# Antibody Fv mutations against primosomal replication protein N

The target is primosomal replication protein N from Pseudomonadota.

Target sequence: MNQEEAAENPNKFGEAGKAGENQFNLTAILVAKSILRYTPAGLPICEFELEHESEQLEASKPRMVKCTVSAVALGVAANQVNGLEVGSLKNWSGFIALRSHKSKSLRFHVCAVREC

Starting Fv, numbered sequentially along each chain: VH: QVQLVESGGGVVRPGRSLRLSCAASGFTISEYSMNWVRQAPGKGLEWVAYILYVLDGTYYRDSVKGRFTISRDDSKNTLYLQMNSLRTEDTAVYYCARTDLTYDYNTGKYESDVVWGLGTTVTVSS VL: DIVMTQSPLSLSVTPGEPASISCRSSQSLLNSNGINMLDWYLQKPGHSPQLLIYLASNRASGVPDRFSGSGSGTEYTLKISRVEAEDVGVYYCMQHIESPLTFGQGTKLEIK

Predicted starting complex, target first:
């Protein structure tokens, strides 16, 4: 929840109290997950890896897309991921952010997991 | 061996600033959530702030919010507490602490590991 | 903020006798998985705090089995079955179910 508190300030992409869209949805297989860890104030955290494969149209031409995405979940979503078996195929939704302020690598922040 | 050593304490007047350092050895500081906890002379323990091992998330007790900043420098394996606008009630020994609580879903077991530093003394007086 | 209240605030114990320290929280410390997010610390004179008991009842590594913790929800107890001279110090309970983290006032244990 603490990331949501930081988003109350206006930014150049939106109105006061609103941020621009940042919605990332992916159908993917859970291929690895960390042990469940906790923040000092008891919020669960799970880091995991997702593998995606699909056929997409790009400039009206089909191409195969295959990628691995580093992901993290907090709170209820972390508990949910921790209970999933490796190999599970799910629909993952959330947002994208940098791995850290000093990194150019991205991480998928999963907020919800749904059955396909 | 895992060790935490604080430094940067001293005697300062109200309104001044200090930066505390907490040097970590035997582990990589960015892999763990880190805390500052203080203890006023003759008083109990009081949590001040923590920084998450993921997301650079920072959290503060209300009485220091806006005045103190917790941070770390991964290249130096060091945690910091920048303390601005110091008040007499900030007088305390300041400890850094590494906390790690894990849960193994397959065994149903929790494990907790907490490492404390030695403390550094901050005195704010006229 | 969750208020943690310890009782007693001071104990004087003859070596070999038991000791018991209570901790009450202003809100339940049970998380959504039914786990009590309550730890016990000991601070020996002149030393940094050390973890004794985590999650109400689990002894930390290296802690003698004469220490035990129990309780649930809003009421917790630390027991020392036979107090030894090395057990002198101040005992704190601490909740970590939410920010800000909060400690009890401390219970000072002394030897008679």
């Amino acid at each position: 929840m603490n990331q949501e508190e930081a988003a109350e300030n206006p930014n150049k992409f939106g109105e006061a109290g609103k941020a621009g869209e940042n919605q990332f949805n992916l159908t993917a297989i859970l291929v690895a997950k960390s042990i469940l860890r906790y923040t000092p104030a008891g919020l669960p955290i799970c880091e995991f890896e997702l593998e995606h494969e699909s056929e997409q149209l790009e400039a009206s031409k089909p191409r195969m897309v295959k990628c691995t995405v580093s992901a993290v979940a907090l709170g209820v979503a972390a508990n949910q991921v921790n209970g999933l078996e490796v190999g599970s195929l799910k629909n993952w939704s959330g947002f994208i952010a940098l791995r850290s302020h000093k990194s150019k690598s991205l991480r998928f922040h999963v907020c919800a997991v749904r059955e396909c | 061996q895992v060790q935490l050593v604080e430094s940067g304490g001293g005697v300062v007047r109200p309104g001044r600033s200090l930066r505390l350092s907490c040097a970590a050895s035997g582990f990589t500081i960015s892999e763990y959530s880190m805390n500052w906890v203080r203890q006023a002379p003759g008083k109990g323990l009081e949590w001040v702030a923590y920084i998450l091992y993921v997301l650079d998330g920072t959290y503060y007790r209300d009485s220091v919010k806006g005045r103190f900043t917790i941070s770390r420098d991964d290249s130096k394996n060091t945690l910091y507490l920048q303390m601005n606008s110091l008040r007499t009630e900030d007088t305390a020994v300041y400890y850094c602490a590494r906390t790690d609580l894990t849960y193994d879903y397959n065994t149903g077991k929790y494990e907790s590991d907490v490492v404390w530093g030695l403390g550094t003394t901050v005195t704010v007086s006229s | 903020d969750i208020v943690m209240t310890q009782s007693p605030l001071s104990l004087s114990v003859t070596p070999g006798e038991p000791a018991s320290i209570s901790c009450r929280s202003s809100q339940s410390l049970l998380n959504s998985n039914g786990i009590n997010m309550l730890d016990w610390y000991l601070q020996k004179p002149g030393h940094s705090p050390q973890l004794l008991i985590y999650l109400a009842s689990n002894r930390a590594s290296g802690v003698p089995d004469r220490f035990s913790g129990s309780g649930s929800g809003t009421e917790y107890t630390l027991k020392i079955s036979r107090v030894e001279a090395e057990d002198v110090g101040v005992y704190y309970c601490m909740q970590h179910i939410e920010s800000p983290l909060t400690f009890g006032q401390g219970t000072k244990l002394e030897i008679k």

All structures and binding changes described here are computed predictions, not measurements.

## Heavy D56E/Y105I

Heavy D56 rests against target S100 and H101, hydrogen-bonding to the latter, while heavy Y105 grazes target N82. Computed binding goes up, and this mutant becomes the reference, the design that further mutations build on.

E56 keeps contact with S100 and H101, and I105 packs against N82. That closer fit may help, but neither mutation is tested alone.

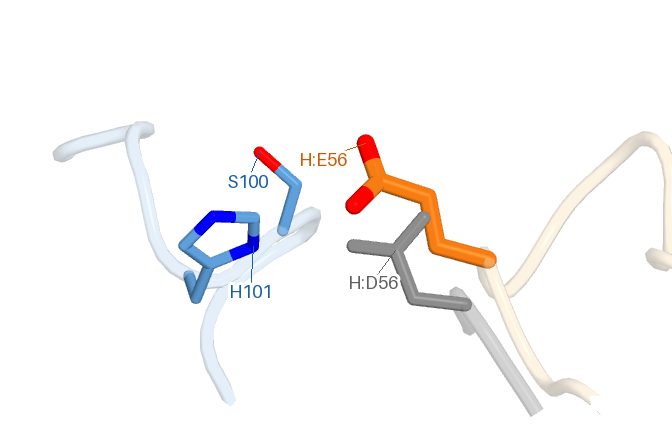
Heavy D56E, with the old side chain gray, the new one orange, and target S100 and H101 blue. Only one of the repeated predictions is pictured each time, with dashes for its possible hydrogen bonds; the text goes by what most predictions agree on, which may be fewer bonds.

## Heavy L101I/Y103A

Heavy L101 and Y103 meet target Y38 and L36, respectively, through packing and backbone hydrogen bonds. With both replaced, computed binding goes down, so the reference stands.

The backbone bonds survive, but both side-chain contacts disappear and the binder shifts. Backbone pairing alone seems insufficient to seat this part of CDR-H3.

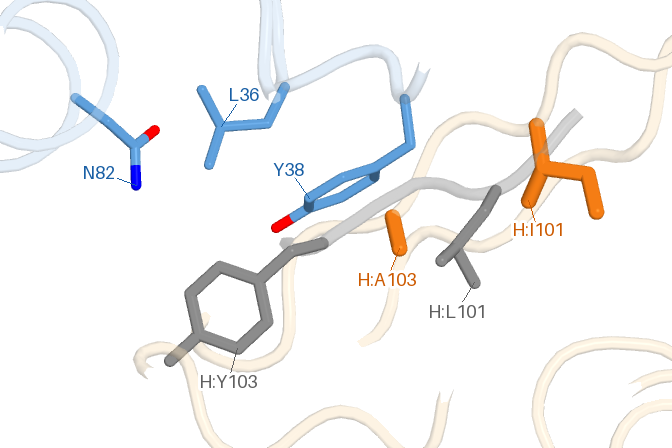
Heavy L101I/Y103A beside target L36, Y38 and N82.

## Heavy V54I

Heavy V54, in CDR-H2, touches target I45 and E47, and its backbone hydrogen-bonds to target R107. Computed binding goes up, and I54 joins the reference.

Isoleucine packs against all three residues, although the hydrogen bond is lost. Its extra carbon probably fills space that valine leaves open.

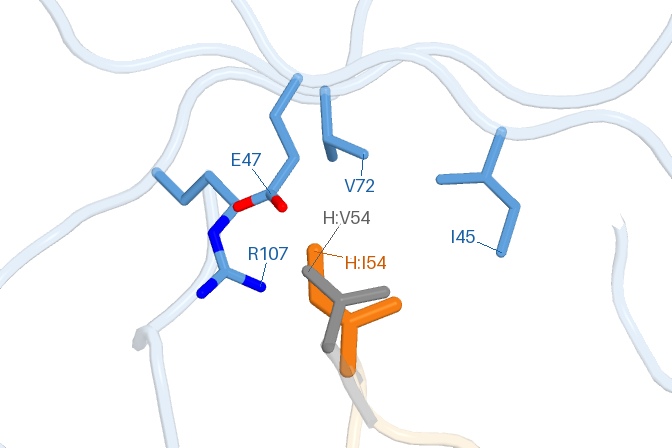
Heavy V54I among target I45, E47, V72 and R107.

## Heavy I54F

Heavy I54 lies against target I45, E47 and R107. Phenylalanine sends computed binding down, and isoleucine stays.

F54 reaches target V72 and restores the backbone bond to R107, but leaves I45. A flat ring may fit here less well than a branched chain.

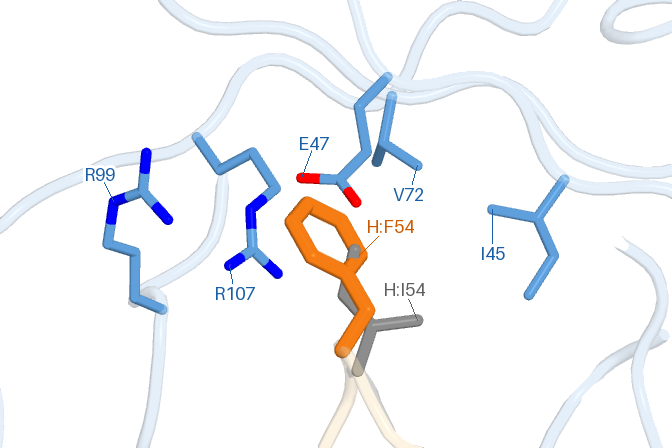
Heavy I54F with target I45, E47, V72 and R107.

## Heavy I54D/Y103W/D104V

Heavy I54 contacts target I45, E47 and R107, while heavy Y103 and D104 lean on target L36 and I35. Computed binding goes down sharply, and the mutant is dropped.

No reliable arrangement of the complex emerges, so contacts cannot explain the loss. Placing an acid beside target E47 is one plausible cost.

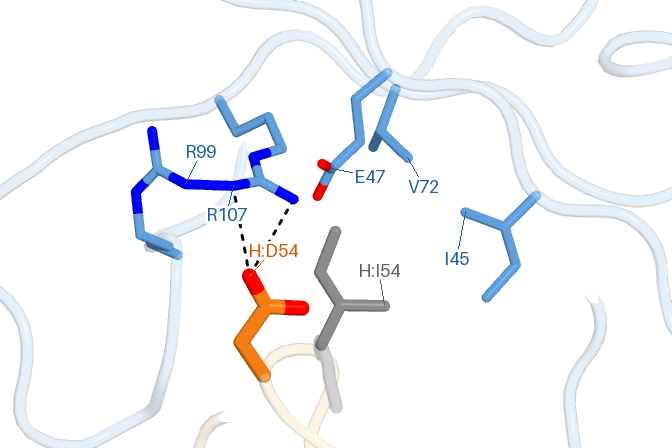
Heavy I54D with target I45, E47, V72 and R107.

## Heavy L55D and light N33D/S99D

Heavy L55 sits against target L74, light N33 hydrogen-bonds to target N79, and light S99 brushes target A41. Computed binding goes up, and all three mutations carry forward.

The light-chain contacts persist, while D55 only skims target M1, R99 and S100. Nearby, heavy I54 gains target V72 and a backbone bond to target R107, and heavy E56 moves its hydrogen bonding from target H101 to S100. An acid may suit the surroundings of R99 and R107, though no single mutation can be credited.

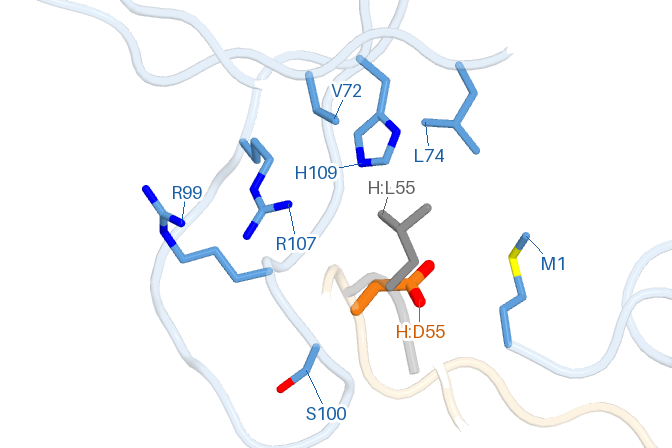
Heavy L55D near target M1, L74, R99, S100 and R107.

## Heavy Y59N/Y103S

Heavy Y59 makes glancing contact with target M1, and heavy Y103 covers target L36. The result is a large drop in computed binding, leaving the reference in place.

N59 has no lasting contact. S103 keeps the backbone bond but trades L36 packing for packing and a hydrogen bond with target Y38. Heavy E56 also loses a salt bridge to target K102. The new bond apparently cannot repay these losses.

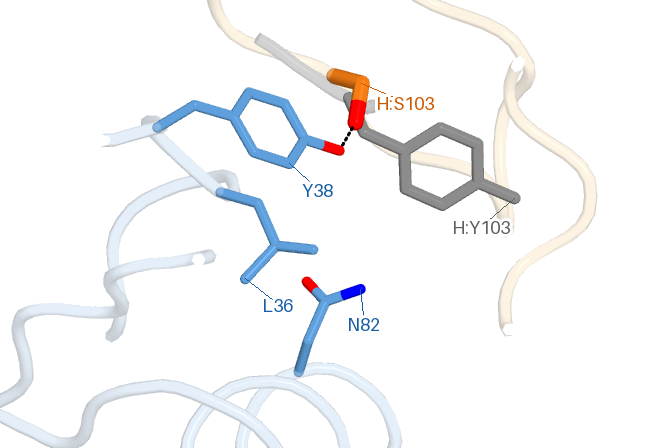
Heavy Y103S beside target L36, Y38 and N82.

## Heavy I54Y/D55L/D100Q

Heavy I54 nestles among target I45, E47, V72 and R107, heavy D55 lies near target R99, and heavy D100 forms a salt bridge with target R37. Computed binding falls steeply, and none is kept.

Y54 loses I45, L55 returns to target L74, and Q100 holds R37 by a hydrogen bond alone. The bridge from heavy E56 to target K102 also breaks. Poor ring fit and weaker charge pairing may both contribute.

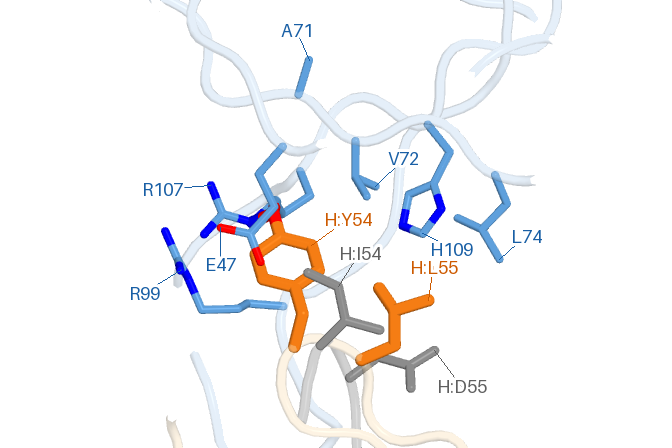
Heavy I54Y/D55L with target E47, V72, L74 and R107.

## Heavy Y53E/D100L/Y103L

Heavy Y53 touches target R37 and I45, heavy D100 pairs with R37, and heavy Y103 rests on target L36. Computed binding goes down, so the reference holds.

E53 takes over the salt bridge to R37 but gives up I45, L100 packs against R37, and L103 retains L36. Heavy E31 loses its backbone bond to R37. Removing two aromatic surfaces may cost more than the relocated bridge returns.

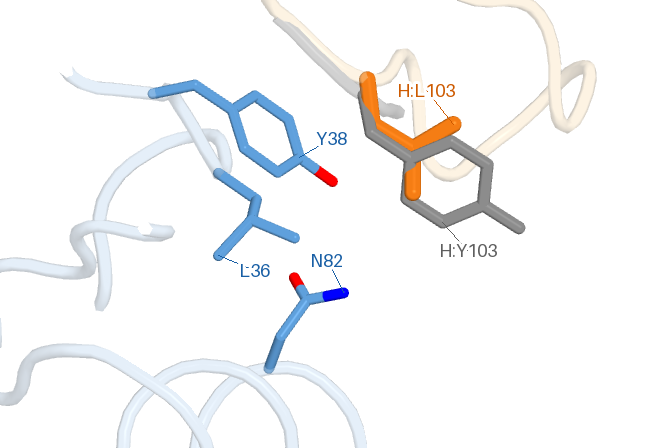
Heavy Y103L beside target L36, Y38 and N82.

## Heavy I54L/D55L and light I97V

Heavy I54 spans target I45, E47, V72 and R107, heavy D55 skims target M1, R99 and S100, and light I97 grazes target A41. This mutant takes computed binding down and is set aside.

L54 misses I45, as both rings do, suggesting that shape matters beyond hydrophobicity. L55 again finds target L74, and heavy E56 again loses target K102, so the cause may be shared.

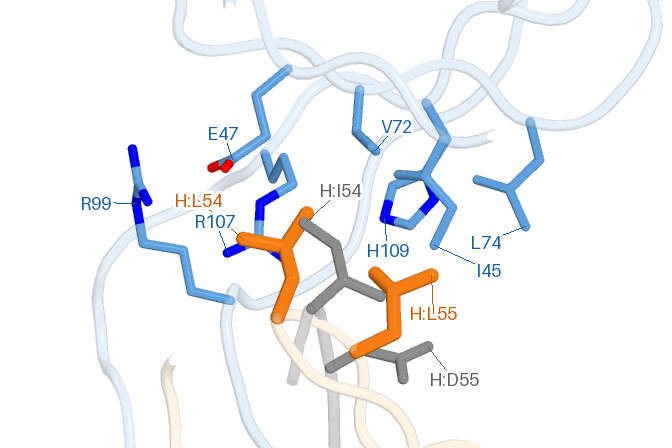
Heavy I54L/D55L with target I45, E47, V72, L74 and R107.

## Heavy I54K/T102Y/Y103L

Heavy I54 occupies its patch beside target I45, while heavy T102 and Y103 contact target I35 and L36. Computed binding goes far down, and the reference is unchanged.

K54 forms a salt bridge with target E47 but sacrifices its packing and approaches the positive target R99, probably a poor exchange. Y102 adds target R37, L103 keeps only its backbone bond, and heavy E56 parts from target K102.

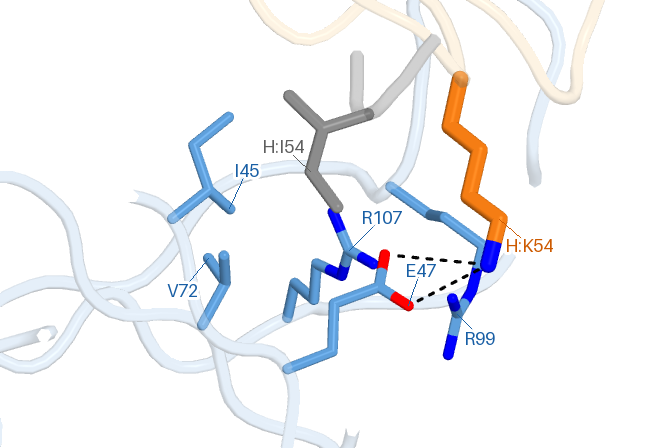
Heavy I54K among target I45, E47, R99 and R107.

## Heavy D100L/Y110H and light I35L

Heavy D100 bridges to target R37, heavy Y110 packs against target Y38, and light I35 has no stable target contact. Computed binding stays about level, and the reference is retained.

L100 lies against R37, H110 adds a hydrogen bond while keeping Y38 packing, and light L35 and heavy Y103 also reach Y38. Either the salt bridge is dispensable or gains around Y38 offset its loss.

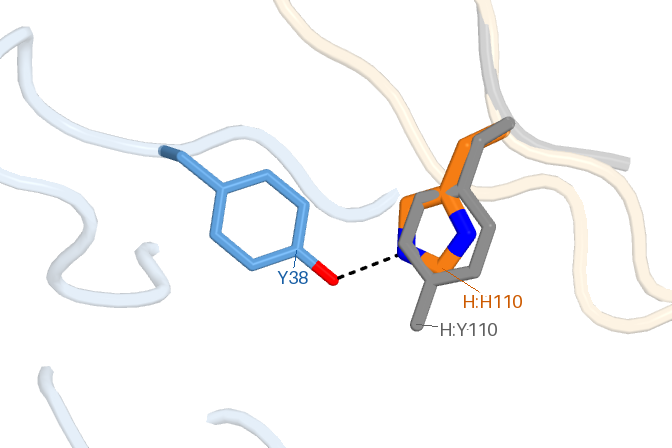
Heavy Y110H beside target Y38.

## Light I97V/D99N

Light I97 and D99, in CDR-L3, only brush target A41. Computed binding is essentially unchanged, and neither mutation is adopted.

Both replacements remain just as peripheral. This suggests that the charge at light 99 contributes little to the earlier gain.

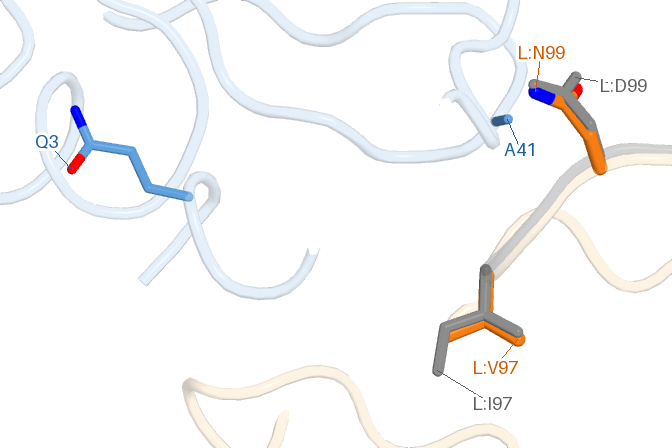
Light I97V/D99N near target Q3 and A41.

## Heavy T58A/Y103L/Y110E

Heavy T58 grazes target M1 and N2, while heavy Y103 and Y110 cover target L36 and Y38. Computed binding goes down by a wide margin, and the mutant is discarded.

A58 and E110 make no sustained contact, although L103 touches both L36 and Y38. Heavy E56 and R72 lose target K102. Since histidine is tolerated at heavy 110 in another mutant, losing the ring there is a plausible contributor.

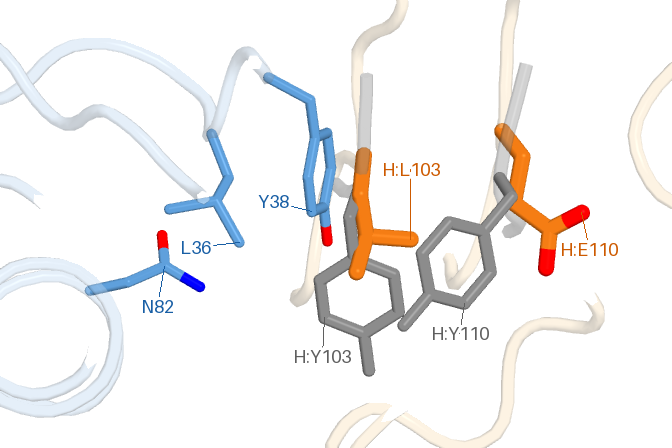
Heavy Y103L/Y110E beside target L36, Y38 and N82.

## Heavy V54I/L55D/D56E/Y105I and light N33D/S99D

The best design carries these six mutations, and its computed binding is far above that of the starting Fv.

Final Fv: VH: QVQLVESGGGVVRPGRSLRLSCAASGFTISEYSMNWVRQAPGKGLEWVAYILYIDEGTYYRDSVKGRFTISRDDSKNTLYLQMNSLRTEDTAVYYCARTDLTYDINTGKYESDVVWGLGTTVTVSS VL: DIVMTQSPLSLSVTPGEPASISCRSSQSLLNSDGINMLDWYLQKPGHSPQLLIYLASNRASGVPDRFSGSGSGTEYTLKISRVEAEDVGVYYCMQHIEDPLTFGQGTKLEIK

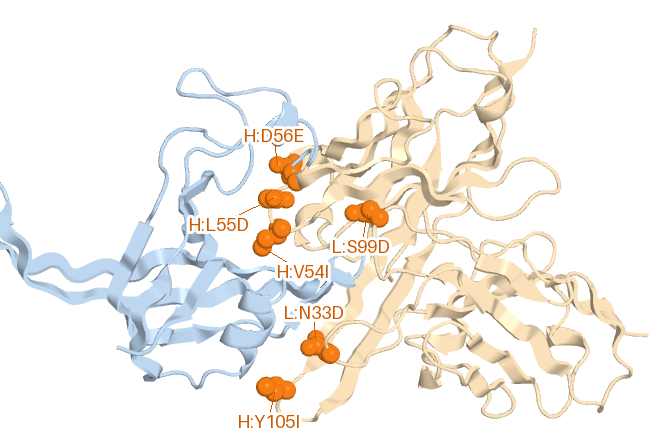
The final complex, with the target pale blue, the binder pale orange and the mutated side chains as orange spheres.

The predictions favor a binder that grips target residues 35 to 42. Heavy L101 and Y103 pair backbones with target Y38 and L36, as light H96 does with target G42. Heavy Y50 and light L101 cover target P40 and A41, while heavy Y53 and D100 hold target R37. Tyrosine at heavy 103 and a ring at heavy 110 appear worth keeping, though all replacements there accompany other mutations.

The clearest predicted preference is isoleucine at heavy 54, which packs against both target I45 and R107. With less certainty, the predictions favor acids at heavy 55 and 56 near target R99 and K102, isoleucine at heavy 105, and a hydrogen-bonding partner for target N79 at light 33.

They disfavor rings or charges at heavy 54 and small residues at heavy 103. Every mutant that breaks the bridge from heavy E56 to target K102 also has lower computed binding, and a new polar contact generally fails to compensate for lost packing.